# Reading a minibinder interface, swap by swap

Our target is purine-nucleoside phosphorylase.

Target sequence: MKKVLVSSCLLGCKVRYNAGALNLPAPALEWLETHVELVAFCPEVAAGLPTPRPPAEIRSASGQDVLAGRDRVMDISGQDVTDAFLDGARQALARCMAEGIRHAILTESSPSCGSSSIYDGTFSGIRKAGMGVTAALLSANGIRVYSQHELDRLIRELG

Starting minibinder: GLMTFDELRDRHAKGPPRDGFQYAAFVDLVNRAMRNSPPEEHPKFVALKDAAFEAFMEGYRRRNQ

This is the structural model for those sequences.
Amino acid sequence: MKKVLVSSCLLGCKVRYNAGALNLPAPALEWLETHVELVAFCPEVAAGLPTPRPPAEIRSASGQDVLAGRDRVMDISGQDVTDAFLDGARQALARCMAEGIRHAILTESSPSCGSSSIYDGTFSGIRKAGMGVTAALLSANGIRVYSQHELDRLIRELG
Amino acid sequence: GLMTFDELRDRHAKGPPRDGFQYAAFVDLVNRAMRNSPPEEHPKFVALKDAAFEAFMEGYRRRNQ
């Protein structure tokens, strides 16, 4: 049975920065639970960040730029949390490599997990095209990344 | 318990992490030591985490060739 990495908040775990959770739609979750092994993972919790925690955004550009050392992740209080985001991304990839995981469902618009959009670093609610740090690292290493909005595509590819 | 930087460096040299759980455990040990060290010492802990990640990735590639 194939294994799929899933952001923990998408499985109801209260691990988001605001201590909230998201959930996958029930029909998609039921299909996934019967056809794959879901591996829950939260990069920010794995890195030792507290729940709740100040919201964070990539400062200038993208998760790819953070991985390259050209950009930072800042929280709203002004703390540089880049090291924690790198730790979490690397632990996600290490889990995928160790367990043969080739597909990940990651929370959209997160500075760690956003796969097509991220916030623009101004803490103003403005989104832009881009990838979070974890999404960028996994994608660069051959892991197929899907947001919670792309489950139909994932199910077609696994089915 | 907390390990010193030298103990962590030596542990890594003797046996770099071989799977994702060992990697995560090592990163946790480094982070605990780093949080209890002055900020001016943090770069060497970050460098040790970088080395551990590279060793893990190289070992994984070698085993899966």

The effect of each swap is inferred from predictions, so both structures and outcomes are computed rather than measured.

## Helix 3 at the target's Met97

Our first candidate carries Y60H, on the binder's third helix, and it scores above the starting design. The old tyrosine rests against the target's Met97, and so does the new histidine. Perhaps a smaller side chain fits more comfortably beside that methionine, but the contacts alone don't explain the gain. We keep His60, and this design becomes the running best.

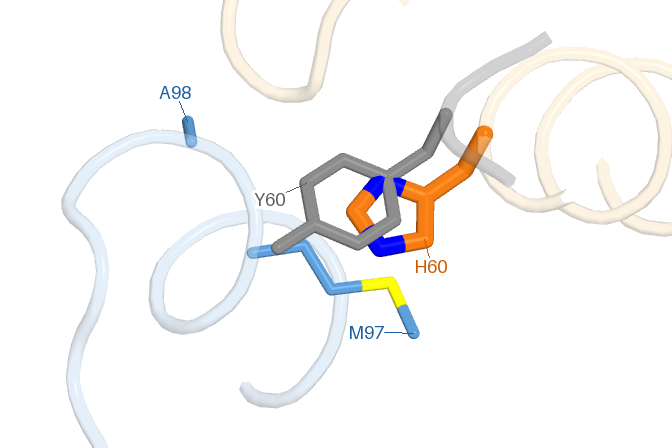
Y60H beside the target's Met97 and Ala98, with the old side chain in gray, the new one in orange and target residues in blue. These views use one predicted model apiece and draw its polar contacts as dashes; a bond that most other predictions lack is treated as absent in the text.

## Along helix 2

Now take A24L, on the binder's second helix. This candidate is a far better predicted binder than the running best. Alanine only grazes the target's Gln91, whereas leucine settles against Gln91, Ala94 and Arg95. Remember that glutamine and arginine have hydrocarbon stems beneath their polar tips, so leucine probably fills a partly nonpolar space that alanine leaves open.

Other contacts adjust too. The binder's Val27 now meets the target's Gln91 as the binder's Tyr23 lets go of it. At the target's Asp83, the binder gains a contact from Val46 and loses a salt bridge from Lys49. Leu24 joins His60 in the running best.

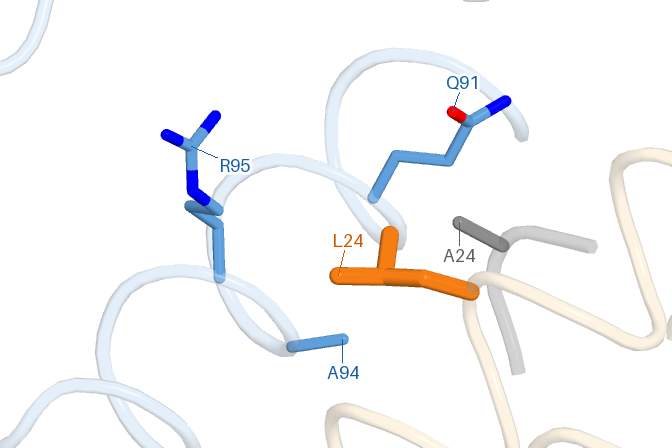
A24L with the target's Gln91, Ala94 and Arg95.

Farther along the same helix comes M34Q, which scores far below the running best. Neither methionine nor glutamine keeps up any contact with the target, yet the binder shifts its position. Direct contacts can't account for this. One possibility is that the hydrophobic methionine supports the binder's own fold in a way that a polar amide cannot. Met34 stays.

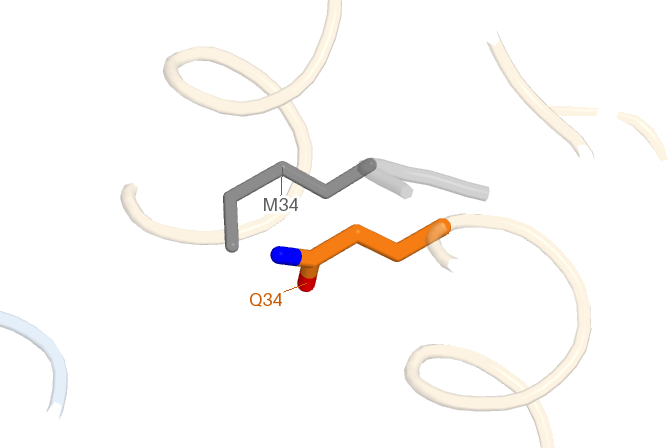
M34Q on the binder, with no target residue near enough to draw.

Back at position 24, L24T gives a poorer predicted binder. Where leucine lies against the target's Gln91, Ala94 and Arg95, threonine just brushes the first two. It is shorter and more polar, and like alanine it seems to lack the reach to cover this patch. We hold on to leucine.

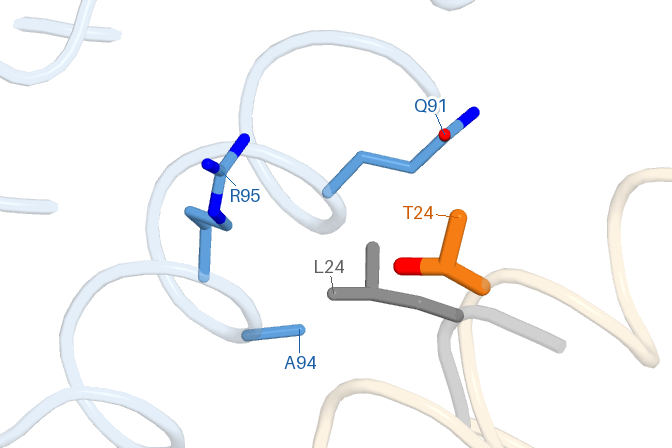
L24T facing the target's Gln91, Ala94 and Arg95.

What about G20S, at the start of helix 2? It falls far below the running best. Glycine sits lightly by the target's Ala94 and Ala98. Serine presses against Ala94, Met97 and Ala98, and adds a hydrogen bond to the backbone of Ala98. So more contact need not mean a better design. The helices may approach so closely here that even a small side chain crowds them, or the binder's backbone may need glycine's flexibility. Gly20 remains.

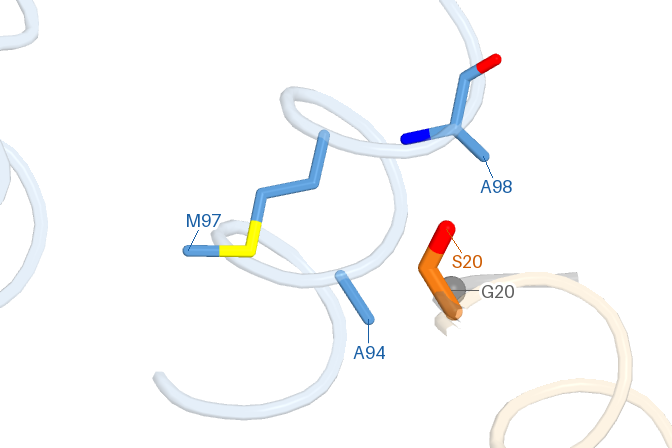
G20S next to the target's Ala94, Met97 and Ala98.

## Around the target's Asp83, Asp87 and Gln91

On the binder's third helix, K49F makes a much poorer predicted binder. The positively charged lysine forms a salt bridge with the target's Asp87, while phenylalanine merely skims Asp87 and Arg90. The binder also moves, and its Met57 loses touch with the target's Met97. The likely cost is the lost charge pair, since an aromatic face offers little to a carboxylate. We retain Lys49.

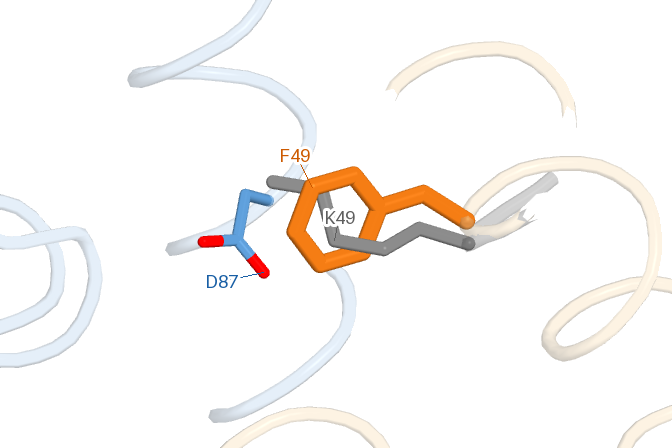
K49F and the target's Asp87.

The next candidate pairs L24I with V27I, both on helix 2, and scores about level with the running best. Ile24 covers the same target residues as leucine: Gln91, Ala94 and Arg95. Ile27 trades valine's firm contact with the target's Gln91 for glancing ones with Asp87 and Gln91, and the binder's Lys49 regains its salt bridge to the target's Asp83. Position 24 appears to accept either large aliphatic side chain, although the two swaps could be offsetting each other. Neither is carried forward.

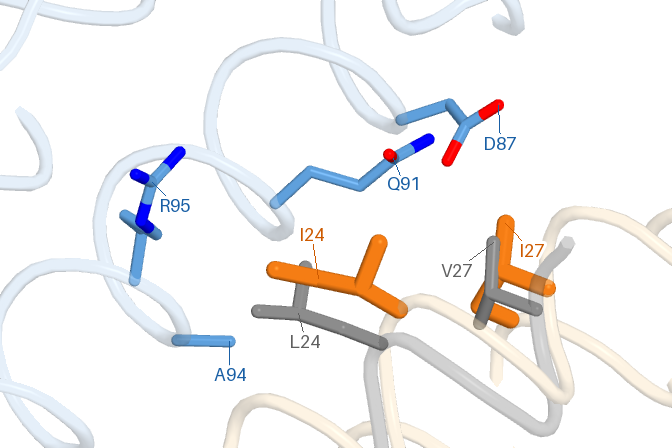
L24I and V27I with the target's Asp87, Gln91, Ala94 and Arg95.

With V46S, on helix 3, the prediction is essentially unchanged. Valine leans on the target's Asp83, and serine hardly reaches it. A small hydrophobic group against a charged side chain probably contributes little to begin with, so there is little to lose. The running best keeps its valine.

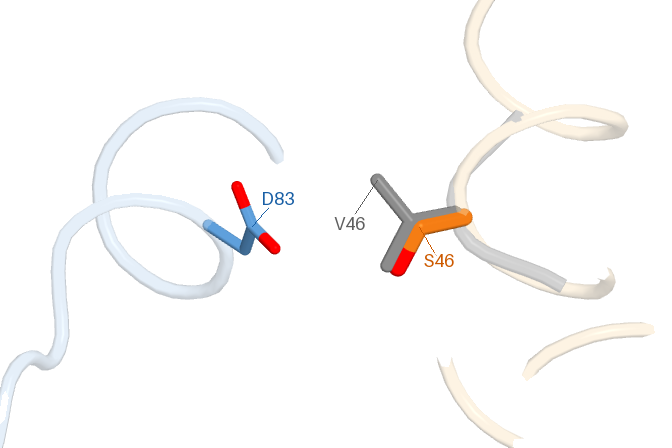
V46S near the target's Asp83.

## Helix 2 opposite the target's Arg90

Here are two helix 2 swaps together, Y23F and A33V, and the candidate scores far below the running best. Beforehand, the binder's Tyr23 lies against the target's Arg90 and Ala94, and its Ala33 has no lasting contact with the target. Afterward, the binder can't be placed reliably, so we have no new contacts to read. This pair alone can't tell us which swap is responsible, and we leave both behind.

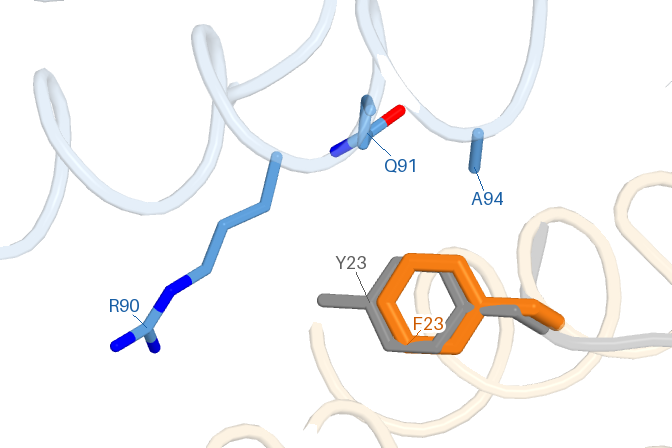
Y23F, with the variant overlaid on the earlier design's pose, beside the target's Arg90, Gln91 and Ala94.

Combine Y23W with V27K, and we get a far poorer predicted binder. In the running best, Tyr23 meets the target's Arg90 and Ala94, and Val27 meets the target's Gln91. The variant has no trustworthy binding arrangement. Tryptophan may be too bulky, or lysine may bring an unwelcome positive charge near the target's Arg90, but we can't separate those ideas. Both swaps are dropped.

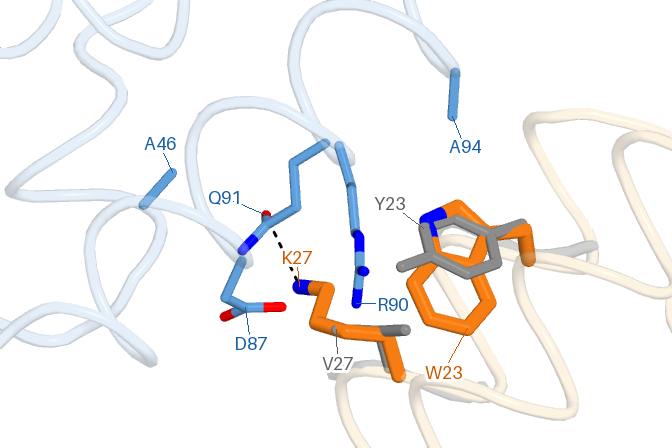
Y23W and V27K, with target residues including Asp87, Arg90, Gln91 and Ala94.

Now Y23F on its own: it lands far below the running best. Tyrosine's contacts with the target's Arg90 and Ala94 disappear, phenylalanine finds no consistent partner, and the binder sits differently. So this swap is enough for a large loss without A33V. All it removes is a hydroxyl group. That polar tip may help seat the ring beside the charged arginine, though we have no specific hydrogen bond to point to. Tyr23 stays.

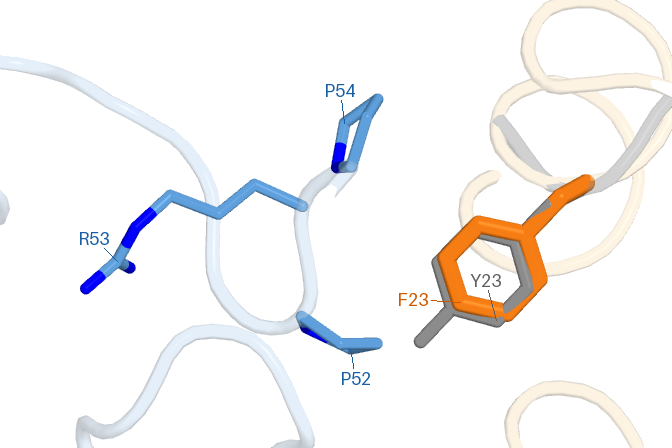
Y23F, with the old binder overlaid on the new pose, near the target's Pro52, Arg53 and Pro54.

## Beside the target's Met97 and Ala98

This candidate combines F21E on helix 2 with H60V on helix 3, and it is a better predicted binder than the running best. Phenylalanine rests on the target's Ala98, which glutamate only just reaches. Valine, like histidine, sits against the target's Met97. Elsewhere, the binder's Phe53 picks up the target's Leu137, while the binder's Met57 gives up the target's Met97.

Glutamate may suit a partly exposed edge, and compact, nonpolar valine is a reasonable partner for methionine. But the swaps arrive together, so neither gets the credit alone. Both go into the running best.

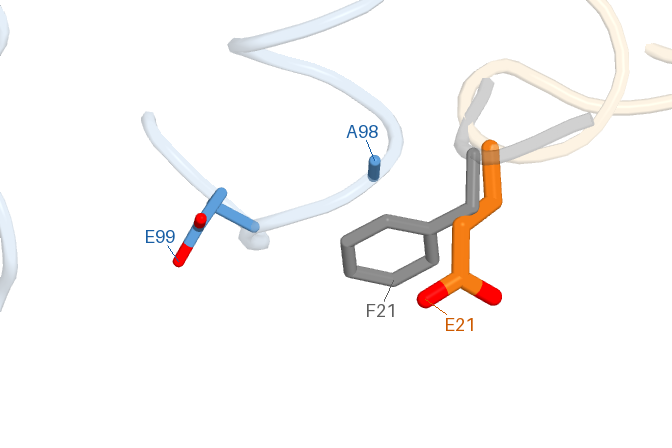
F21E alongside the target's Ala98 and Glu99.

Next door on helix 2, G20Y scores far below this new running best. In place of glycine's light touch on the target's Ala94 and Ala98, tyrosine lies across Ala94, Arg95 and Ala98. But consider the neighbors. The binder's Tyr23 loses the target's Arg90, and its Leu24 loses the target's Ala94 and Arg95, even as its Lys49 gains a salt bridge to the target's Asp83. Together with serine, this suggests that a side chain here interferes with how helix 2 seats itself. We keep glycine.

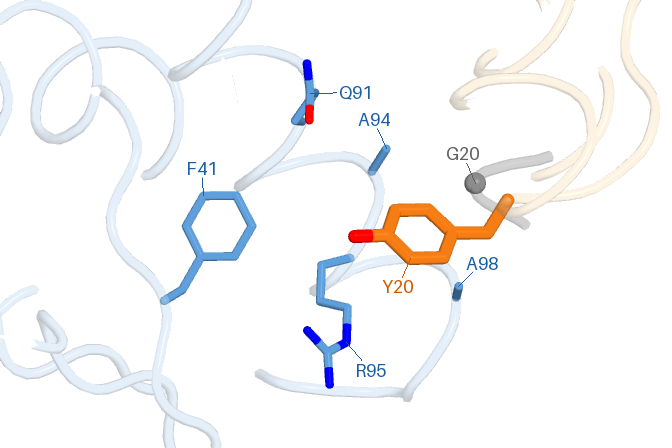
G20Y, with target residues including Gln91, Ala94, Arg95 and Ala98.

## Helix 3 at the target's Leu93 and Leu137

Move to the middle of the binder's third helix, where F53M yields a much poorer predicted binder. Phenylalanine nestles among the target's Arg90, Leu93 and Leu137. With methionine, the binder's placement is too uncertain to interpret. Methionine is hydrophobic too, so the inference is that this spot needs the breadth and rigidity of a ring. The swap isn't kept.

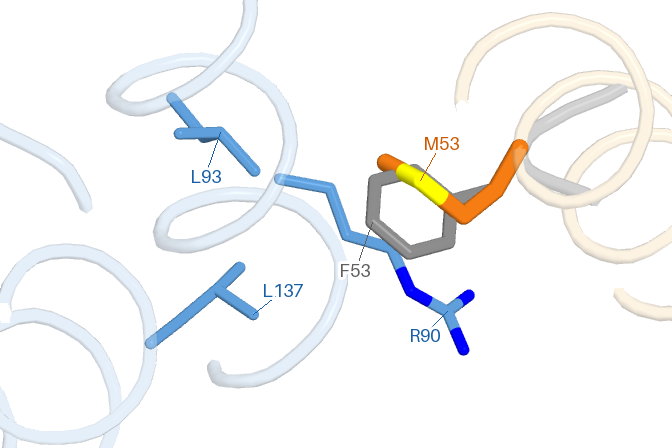
F53M, with the variant superimposed on the earlier design's pose, among the target's Arg90, Leu93 and Leu137.

At the same position, F53S comes in far below the running best. Again no dependable arrangement emerges to replace phenylalanine's contacts with the target's Arg90, Leu93 and Leu137. Small, polar serine presumably can't cover the two leucines or the arginine's stem. Both replacements point to Phe53 as an anchor, and it remains.

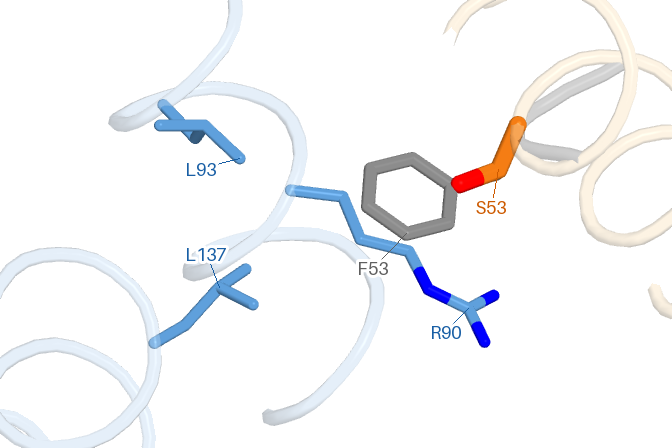
F53S, with the variant superimposed on the earlier design's pose, among the target's Arg90, Leu93 and Leu137.

## The periphery and the partners of the target's Arg90

In the binder's loop just before helix 2, D19E scores about the same as the running best. Neither aspartate nor glutamate holds a contact with the target. The charge is preserved, and the extra carbon probably has room in the solvent. We stay with Asp19.

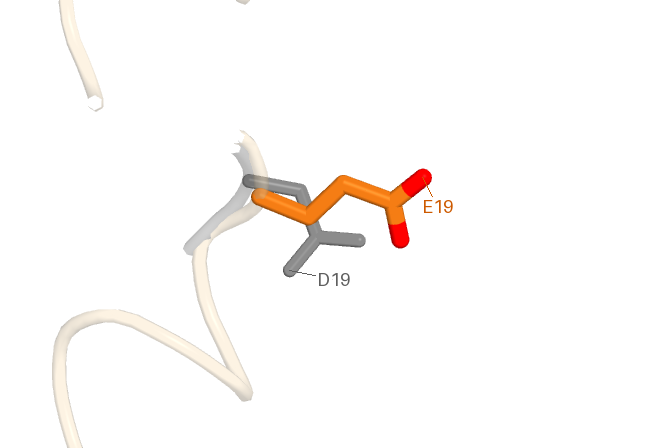
D19E on the binder, with no target residue within drawing range.

Put Y23I on helix 2 together with D50K on helix 3, and the result is a far poorer predicted binder. Tyrosine contacts the target's Arg90 and Ala94, while isoleucine only grazes Ala94. Aspartate forms a salt bridge with that same Arg90; lysine still lies against it, but now positive faces positive.

The surrounding contacts rearrange. The binder's Leu24 exchanges the target's Gln91 for Ala98, its Asn31 moves a hydrogen bond from the target's Asp87 to Gln91, and its Val46 goes from the target's Asp83 to Asp87. The lost ring and the reversed charge are both plausible causes, and neither is isolated here. We take neither forward.

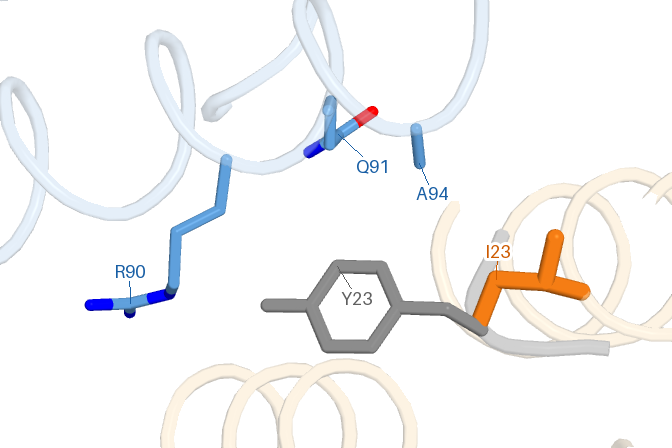
Y23I opposite the target's Arg90, Gln91 and Ala94.

A candidate with R11L on helix 1 and E54A on helix 3 is roughly tied with the running best. Neither position engages the target steadily, before or after. These two charges appear dispensable, at least when removed together, and the running best stands.

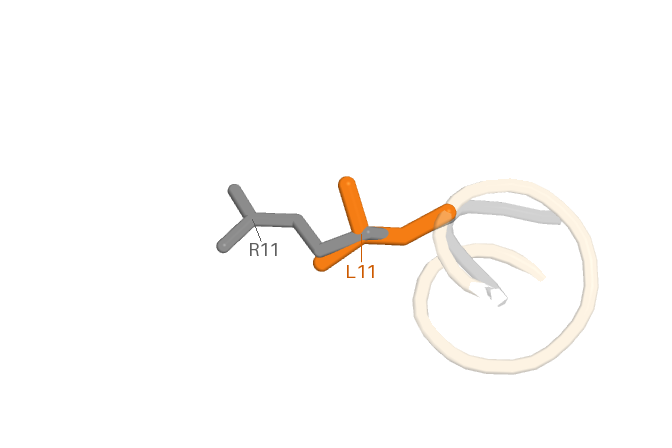
R11L on the binder, with no target residue close enough to appear.

## The interface as a whole

The best design overall carries F21E, A24L and Y60V, the last reached by way of histidine. It is a far better predicted binder than the start, and its interface is modelled with confidence.

Final minibinder: GLMTFDELRDRHAKGPPRDGEQYLAFVDLVNRAMRNSPPEEHPKFVALKDAAFEAFMEGVRRRNQ

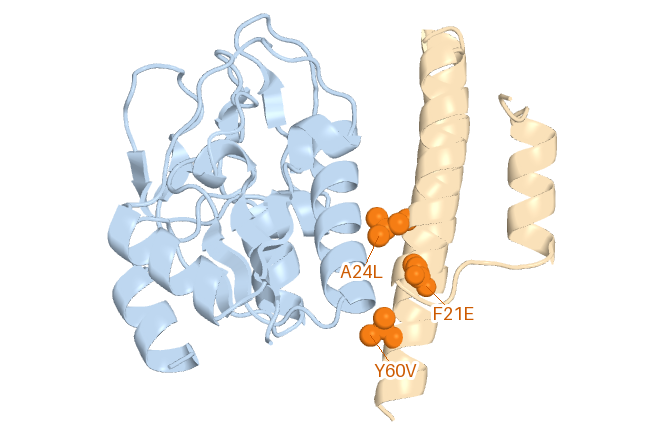
The whole final complex, with the target in pale blue, the binder in pale orange and the side chains that differ from the start as orange spheres.

So what does this target want? The predictions favor two binder helices laid against its helical surface from Asp83 to Ala98. On helix 2, they favor tyrosine at position 23, hydroxyl included, against the target's Arg90 and Ala94, and a large aliphatic side chain such as leucine at 24, across the target's Gln91, Ala94 and Arg95. On helix 3, they favor phenylalanine at 53, against the target's Arg90, Leu93 and Leu137. The binder's Phe56 and Met57 extend that hydrophobic face, though neither is varied here. At 60, side chains smaller than tyrosine do well beside the target's Met97, with valine tested only alongside Glu21.

Next to this packing, the favored designs match charges: the binder's Lys49 with the target's Asp87, and the binder's Asp50 with the target's Arg90. The binder's Asn31 adds a hydrogen bond to that same Asp87.

As for what to avoid, the predictions argue against adding a side chain at binder position 20, shortening the one at 24, replacing the rings at 23 and 53, or giving up those charge pairs. They also favor keeping the binder's Met34, which seems to matter even without a steady hold on the target.